# Antibody variants against an Aureimonas DUF3833 protein

A phenylalanine beside two leucines marks the site that this antibody Fv covers on the DUF3833 domain-containing protein from Aureimonas. Every structure here is computed, and every binding outcome is inferred from those models rather than measured.

Target: MKRRALCGAALAVSLGLLALPARAADDFSLRSFFAGHSVSGGEIRTLGLFRERFTARFEGQAKGDALDLDERFRFEDGPRLQRWHLVERGGRVTGTVETEDGEGKLQGPFPVSGTSGPDGAVLAYRGIAPGGGRWRFDFRHTITPRTDGTAGNRVRISRFGLPLAGARVTFAKSEAALAPHLADP

Starting design: VH: EVQLVESGAEVKKPGSSVKVSCKASGDTFSRYFISWVRQAPGQGLEWMGGIAVKDGTTNYAQKFQGRVTITADESTSTAYMELSSLRSEDTAVYYCARSDKRGQPVSVDLPKFDVWGQGTTVTVSS VL: QSALTQPASVSGSLGQSVTISCTGSSSNGVYLVLVSWYQQHPGKAPNLMIYDDERPSGVSNRFSGSKSGNTASLTISGLQAEDEADYYCSSLDSNHLPVFGGGTKLTVL

In silico complex, binder last:
């Protein structure tokens, strides 16, 4: 038993410990993170002159390589919707986003492109801001998973190649997981 | 209809300070970015600085950094600009002007100054 | 912050069109990202005429704005005597702070 257990049990235990999966947080994908219910909180800064904190609630449906995701913002002036349709395939992201304007009308769809992998995702599109008017901006989202199961999202908003605004956002799978990131940004 | 009403004309001696007020009508003052823009006689418009009323964040043109202080009082819907160490070159009309966020989370309306005060003449003479 | 460049003066006859230019300096880092135009009559505060290509409520449709490269233009068609004024463009400097052009005096002949 000791020689059998040493070789077999050590290998089985070692393989078991080595085969202990990296927790689900090590295997990030947009589909796995946003499937079902999730929440966010963040702050947007425009031109360095205006700041606003906001939250959002997410409802996502993942089917195969596709994710349909409703993002419902709560801003100071009221709610706004963004509706995403994304496909993750071979490290690439393609799809669309529709964005509610300041008159409550859903604009788009706007083409989305990007990359995704276990280290996070980058999404880019040209569209309107939530609650905005007719002006089109370039949006770049850089999403990075964290070890506590949340994810950061840094948003760059530009026009004609010049940065005009940005946001720092935390995504979480629950209100409880989000709360420490709101109180200690 | 939003109006900005500024305080009356001032005559000052060199080396003193002036404080100009700008009172907004209506109930949306907290949403505004209030700028101060001056115009010396026969000259163009010059942006001095401004304040995001809600959070109190100020920005100043480098030319005025260290001499200008801009504040806002939400309870009275009034912004203030104080210019210290006055010189004769500071003789000008001083305007306040607003940029309205208009309830949008990304305000890209700067430099959109859609409401202006009537202007305050400050004369600096010995 | 670099100045925006405007012609010092322009003129036109009643009923004609006139165009006032506003040019940023790429060497000084001033790019025309967001442009506004102001009319100022003597002794009066400036009045917003155009933001980008959008005309505020109450501004005559004779006023229009356009942009090509690093030059924005204000066009006034059907010139009237009351259009005689100073005109200023404004945009953002490289630190995203407001800056005005030097102004253009419009004379209506």
């Amino acid at each position: 038993m000791k020689r059998r257990a040493l070789c077999g049990a050590a290998l089985a235990v070692s393989l078991g410990l080595l085969a202990l999966p990296a927790r689900a947080a090590d295997d990030f994908s947009l589909r796995s993170f946003f499937a079902g219910h999730s929440v966010s909180g963040g702050e947007i800064r425009t031109l360095g002159l205006f700041r606003e904190r906001f939250t959002a609630r997410f409802e996502g449906q993942a089917k195969g390589d596709a994710l349909d995701l409703d993002e419902r913002f709560r801003f100071e002036d009221g709610p706004r919707l963004q509706r995403w349709h994304l496909v993750e395939r071979g490290g690439r992201v393609t799809g669309t986003v529709e964005t509610e304007d300041g008159e409550g009308k859903l604009q788009g769809p706007f083409p989305v492109s990007g990359t995704s992998g276990p280290d996070g995702a980058v999404l880019a599109y040209r569209g309107i801001a939530p609650g905005g008017g007719r002006w089109r901006f370039d949006f770049r989202h850089t999403i990075t998973p964290r070890t506590d199961g949340t994810a950061g999202n840094r948003v760059r908003i530009s026009r004609f190649g010049l940065p005009l605004a940005g946001a720092r956002v935390t995504f979480a799978k629950s209100e409880a997981a989000l709360a420490p990131h709101l109180a200690d940004p | 209809e939003v109006q900005l009403v500024e305080s009356g004309a001032e005559v000052k001696k060199p080396g003193s300070s002036v404080k100009v007020s700008c009172k907004a009508s209506g109930d949306t003052f907290s949403r505004y970015f209030i700028s101060w823009v001056r115009q010396a006689p026969g000259q163009g418009l010059e942006w001095m600085g401004g304040i995001a009323v809600k959070d109190g964040t100020t920005n100043y043109a480098q030319k005025f950094q260290g001499r200008v202080t801009i504040t806002a009082d939400e309870s009275t819907s009034t912004a203030y600009m104080e210019l210290s160490s006055l010189r004769s070159e500071d003789t000008a009309v001083y305007y306040c002007a607003r940029s309205d966020k208009r309830g949008q989370p990304v305000s890209v309306d700067l430099p959109k100054f859609d409401v202006w005060g009537q202007g305050t003449t400050v004369t600096v003479s010995s | 912050q670099s100045a925006l460049t405007q012609p010092a003066s322009v003129s036109g006859s009643l009923g004609q069109s006139v165009t006032i230019s506003c040019t940023g300096s790429s060497s000084n880092g001033v790019y025309l990202v967001l442009v506004s135009w102001y009319q100022q009559h003597p002794g009066k505060a400036p009045n917003l005429m155009i933001y980008d290509d959008e005309r505020p409520s109450g501004v005559s449709n004779r006023f229009s704005g356009s942009k090509s490269g690093n030059t924005a233009s204000l066009t006034i068609s059907g010139l009237q005597a009351e259009d005689e004024a100073d005109y200023y463009c404004s945009s953002l400097d490289s630190n995203h702070l407001p800056v005005f052009g030097g102004g253009t005096k419009l004379t209506v002949l």

Numbering runs sequentially along each chain, without an antibody scheme. Residues labelled heavy or light belong to the antibody, and all others to the target. The phenylalanine is Phe50, which forms a hydrophobic patch with Leu47 and Leu49, next to the charged Arg51 and Glu52. At the start, CDR-H3 reaches from this patch toward Phe137 and the loop around Pro130, while the light chain meets Trp135, Arg134, Arg159 and Leu162. Each design is built on and compared with the working design, meaning the best so far.

1. Heavy Gln104→Lys changes a CDR-H3 residue that lies against the target's Gly131 and Gly132. Predicted affinity falls, and the starting design stays. The variant cannot be placed reliably, but a charged tip may gain little beside a run of glycines.

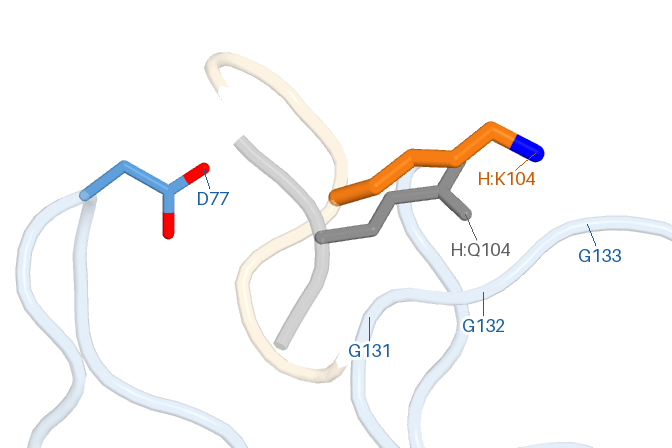
Heavy Gln104→Lys near target Asp77 and Gly131 to Gly133, with the old side chain gray, the new one orange and target residues blue. Throughout, dashed lines are the polar contacts of just the one model drawn; the discussion ignores those that don't recur across predictions.

2. Heavy Pro105→Ala replaces a CDR-H3 proline resting on Phe75 and Pro130. The mutation is predicted to strengthen binding and enters the working design. Alanine keeps both contacts and adds a backbone-to-backbone hydrogen bond with Pro130, plausibly helped by the amide hydrogen and flexibility that proline lacks. Heavy Val106 trades Ile44 for Phe137, and heavy Lys54 loses its salt bridge to Glu76.

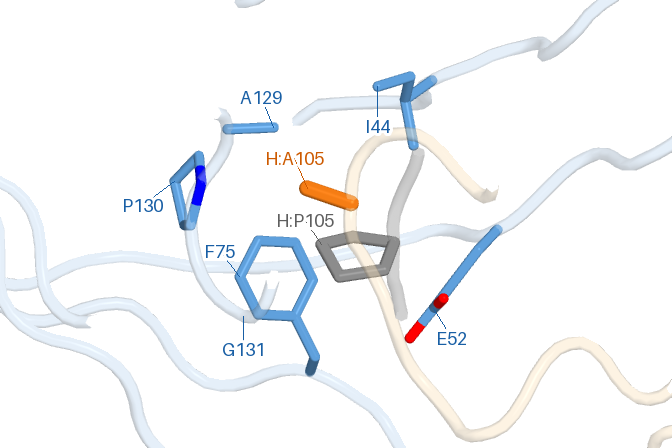
Heavy Pro105→Ala with target Ile44, Phe75 and Pro130.

3. Heavy Gln104→Lys comes again, on a background where the glutamine only grazes Pro130, Gly131 and Gly132. Predicted affinity drops, so glutamine remains. No dependable pose emerges to show why, but the neighbouring alanine does not appear to make lysine acceptable.

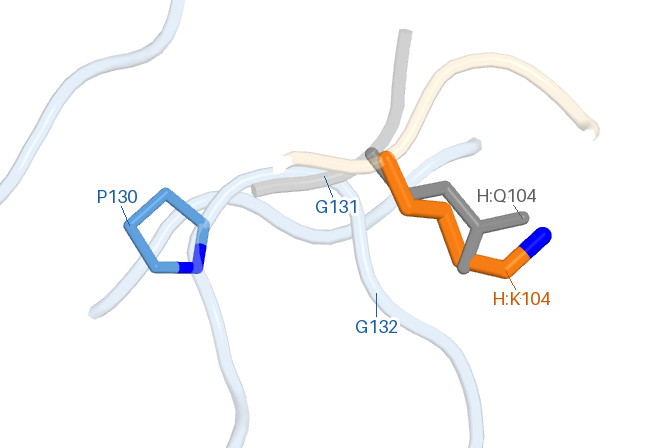
Heavy Gln104→Lys beside target Pro130, Gly131 and Gly132.

4. Light Leu97→Asp alters a CDR-L3 residue in marginal contact with Leu49. Predicted affinity falls steeply, and the mutation is dropped. The new arrangement is uncertain. A carboxylate may be costly to shield from water beside the hydrophobic patch, or the leucine may support its own loop.

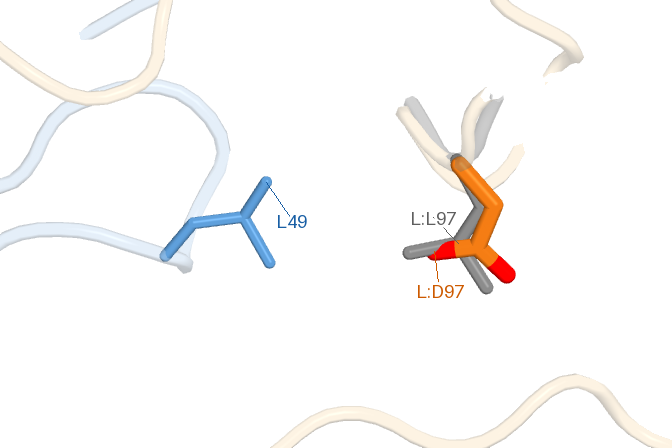
Light Leu97→Asp near target Leu49, with the variant laid onto the earlier design's pose.

5. Heavy Asp55→Trp replaces a CDR-H2 residue that holds Arg51 through a salt bridge and a hydrogen bond to its backbone. This is predicted to weaken binding, and aspartate stays. The model does not settle where the indole goes, but a bulky neutral ring cannot reproduce the charge pairing, which likely contributes to the loss.

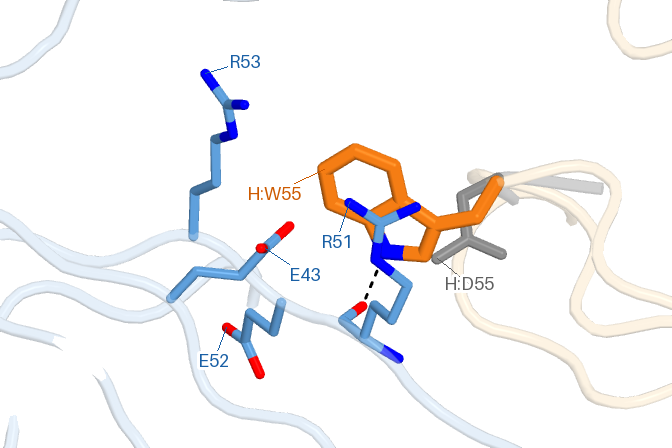
Heavy Asp55→Trp with target Glu43, Arg51, Glu52 and Arg53.

6. Heavy Leu110→Gly removes a CDR-H3 side chain seated against Leu47 and Phe50. A large fall in predicted affinity follows, leaving the working design unchanged. Although the variant has no trustworthy pose, glycine probably leaves a gap over the hydrophobic patch and may also loosen the loop.

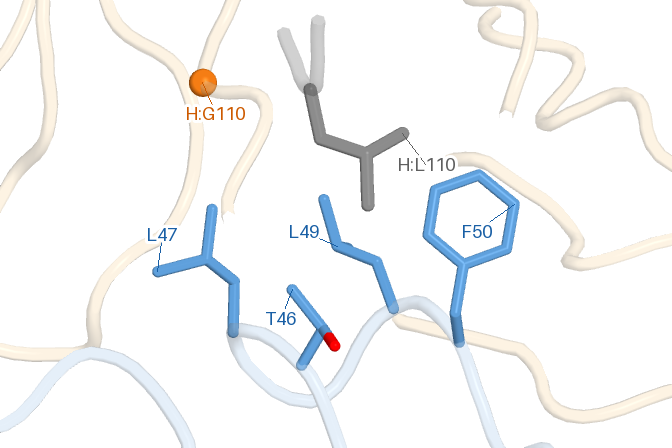
Heavy Leu110→Gly with target Thr46, Leu47, Leu49 and Phe50.

7. Heavy Arg31→Ala shortens a CDR-H1 residue that just brushes Phe50. It is predicted to weaken binding greatly and is not kept. The complex is no longer modelled with confidence, and so faint a contact does not explain the result. An indirect role in loop shape or charge balance is possible.

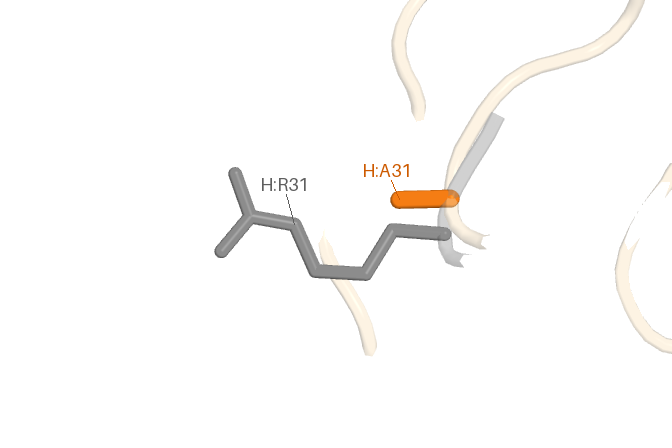
Heavy Arg31→Ala, with no target residue close enough to be drawn.

8. Heavy Lys101→Met changes a CDR-H3 residue that lies along Phe50 and forms a salt bridge with Glu52. Predicted affinity falls sharply, so lysine is retained. The methionine's contacts are unresolved. It can imitate lysine's hydrocarbon stem but lacks the charged end, which suggests that the charge matters in the current pose.

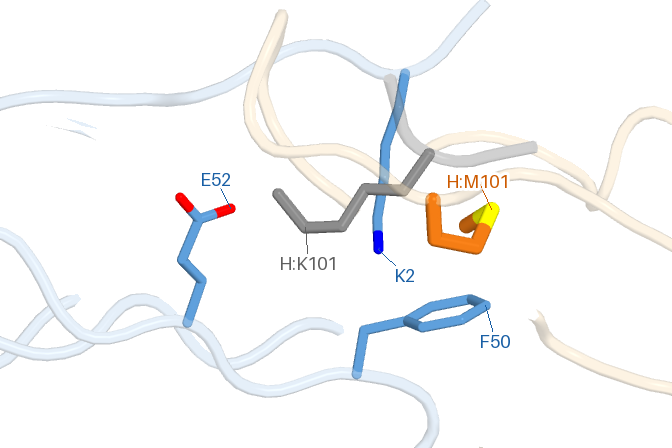
Heavy Lys101→Met with target Lys2, Phe50 and Glu52.

9. Heavy Phe33→Leu swaps a CDR-H1 ring that presses on Leu49 and Phe50. Predicted affinity declines, and the ring stays. With no reliable placement the reason is tentative, but leucine, though hydrophobic, may be too small to replace a broad aromatic face.

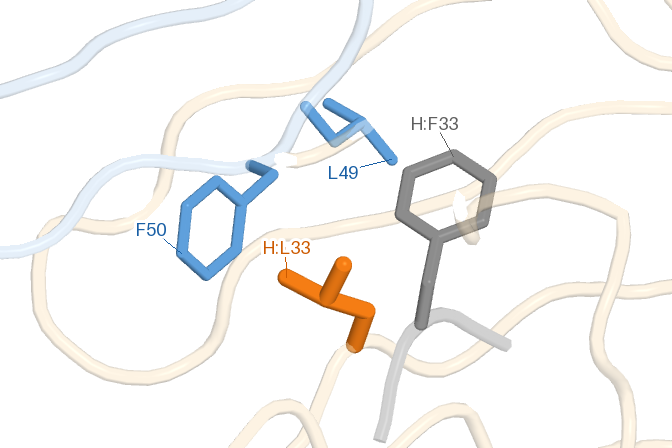
Heavy Phe33→Leu beside target Leu49 and Phe50.

10. Light Pro98→Trp changes a CDR-L3 residue with no consistent target contact. Predicted affinity rises greatly, and this becomes the working design. The tryptophan has no stable contact either, but the pose shifts. Heavy Lys54 regains its salt bridge to Glu76, and heavy Gln104 meets Phe75 and hydrogen-bonds to Asp77. Meanwhile, heavy Lys101 loses its bridge to Glu52, heavy Ala105 its bond to Pro130, and heavy Val106 its contact with Ala129. The benefit seems indirect, perhaps because the large ring changes how the antibody's loops sit together.

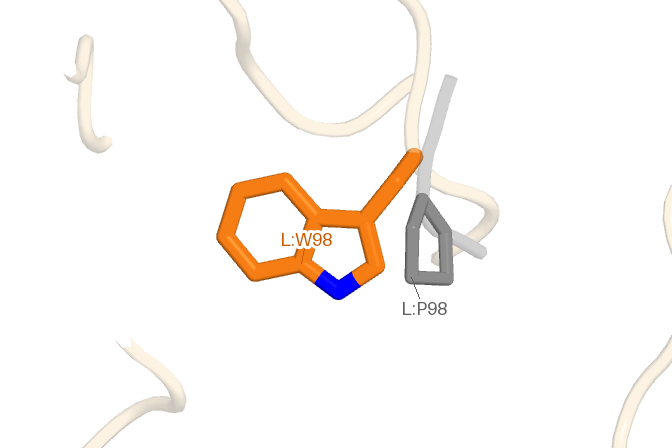
Light Pro98→Trp, with no target residue near enough to appear.

11. Heavy Ala105→Pro restores the original residue where the alanine backbone now hydrogen-bonds to Glu52. Predicted affinity is about level, and alanine remains. Proline instead nestles against Ile44, Thr46 and Glu52, which may offset the missing bond. Alanine's earlier advantage therefore seems tied to the earlier pose.

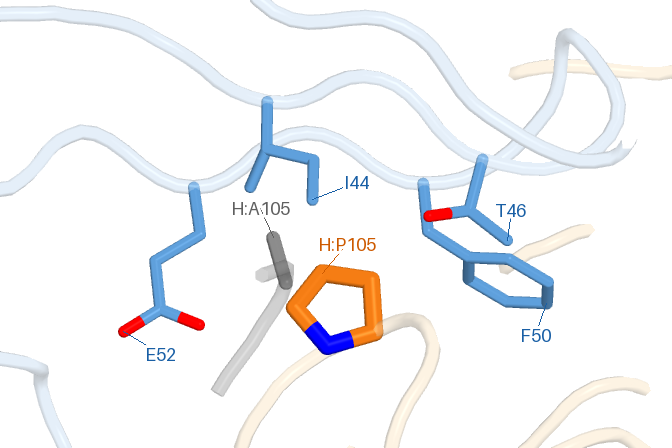
Heavy Ala105→Pro with target Ile44, Thr46, Phe50 and Glu52.

12. Heavy Gln104→Arg replaces the glutamine that touches Phe75 and hydrogen-bonds to Asp77. Predicted affinity holds roughly steady, so glutamine is kept. Arginine lies against Asp77 and Gly131, forming a salt bridge with the first and a hydrogen bond to the backbone of the second. It also approaches the target's Arg80, whose like charge may cancel those gains.

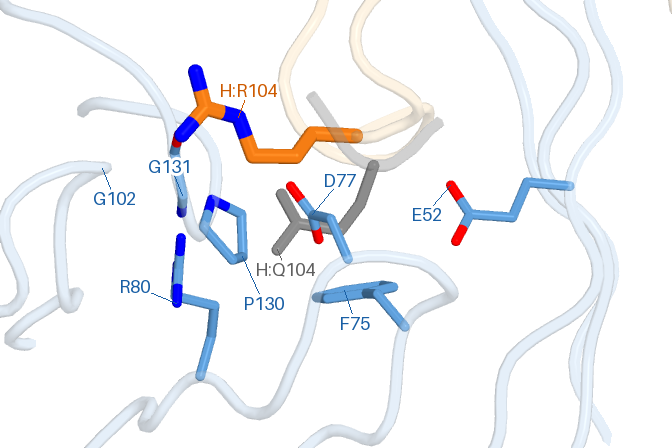
Heavy Gln104→Arg with target Phe75, Asp77, Arg80 and Gly131.

13. Heavy Leu110→Trp enlarges a side chain that now leans on Leu47. The mutation is predicted to weaken binding and is set aside. Tryptophan reaches Thr46, Leu47 and Phe50, and gains elsewhere include the salt bridge from heavy Lys101 to Glu52, but heavy Pro111 comes away from Phe50. The added contacts may come at the price of crowding. Together with the glycine result, this suggests a space suited to a medium-sized side chain.

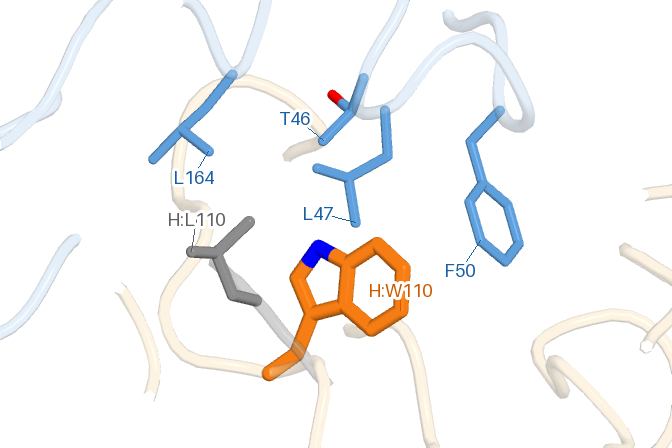
Heavy Leu110→Trp with target Thr46, Leu47, Phe50 and Leu164.

14. Heavy Val108→Leu lengthens a CDR-H3 side chain set against Phe137, Ile157 and Leu164. Predicted affinity rises, and the mutation joins the working design. Leucine keeps Phe137 and Ile157 and exchanges Leu164 for Ala129. Nearby, heavy Ala105 settles onto Phe50 and Arg51, while heavy Gln104 leaves Phe75. The extra reach probably fits this nonpolar surface better.

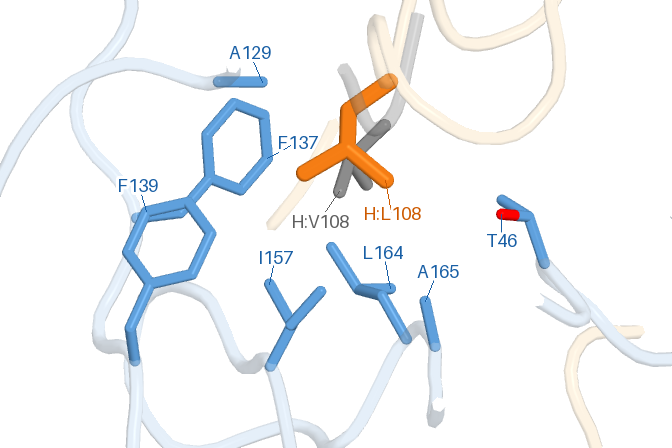
Heavy Val108→Leu with target Ala129, Phe137, Ile157 and Leu164.

15. Heavy Phe33→Arg replaces the ring covering Leu49 and Phe50. Predicted affinity falls a long way, and phenylalanine is retained. Arginine touches the same residues, but likely pays heavily for holding a charge against them. Heavy Asp55 swaps its hydrogen bond to the Arg51 backbone for a salt bridge, and heavy Ala105 loses contact with Phe50 and Arg51.

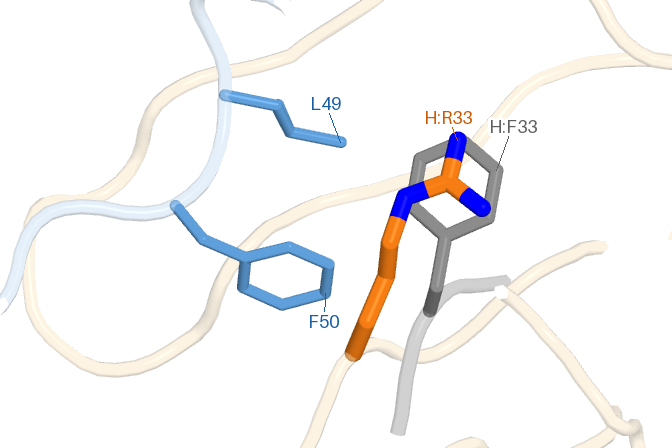
Heavy Phe33→Arg beside target Leu49 and Phe50.

Design 14 is the best overall, carrying heavy Pro105→Ala/Val108→Leu and light Pro98→Trp. Its predicted affinity is far above the starting design's, and its interface is modelled with confidence. In this complex, light Trp98 does touch Leu49.

Final design: VH: EVQLVESGAEVKKPGSSVKVSCKASGDTFSRYFISWVRQAPGQGLEWMGGIAVKDGTTNYAQKFQGRVTITADESTSTAYMELSSLRSEDTAVYYCARSDKRGQAVSLDLPKFDVWGQGTTVTVSS VL: QSALTQPASVSGSLGQSVTISCTGSSSNGVYLVLVSWYQQHPGKAPNLMIYDDERPSGVSNRFSGSKSGNTASLTISGLQAEDEADYYCSSLDSNHLWVFGGGTKLTVL

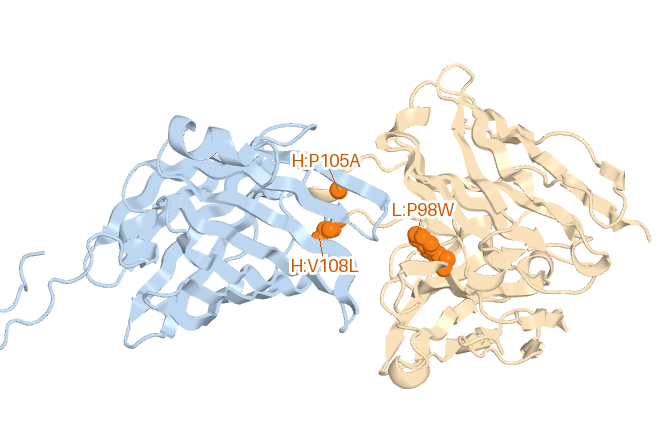
The whole final complex, with the target pale blue, the antibody pale orange and side chains that differ from the start as orange spheres.

The predictions favor a binder that covers Leu47, Leu49 and Phe50 with well-sized hydrophobic side chains, here phenylalanine at heavy 33 and leucine at heavy 110. They prefer leucine to valine at heavy 108, facing Phe137 and Ile157, and tryptophan to proline at light 98, apparently for its effect on the pose. Alanine suits heavy 105, though proline does about as well once the pose shifts.

Around this core, they favor aspartate at heavy 55 beside Arg51, lysine at heavy 101 and arginine at heavy 31, each tested only before the shift. Heavy 104 takes glutamine or, in the later pose, arginine. The final model also pairs heavy Lys54 with Glu76, and acidic CDR-L2 residues with Arg134 and Arg159, although no mutation tests these. The predictions argue against replacing hydrophobic residues near Leu49 with charged ones, shrinking heavy 33, stripping or greatly enlarging heavy 110, and placing lysine at heavy 104.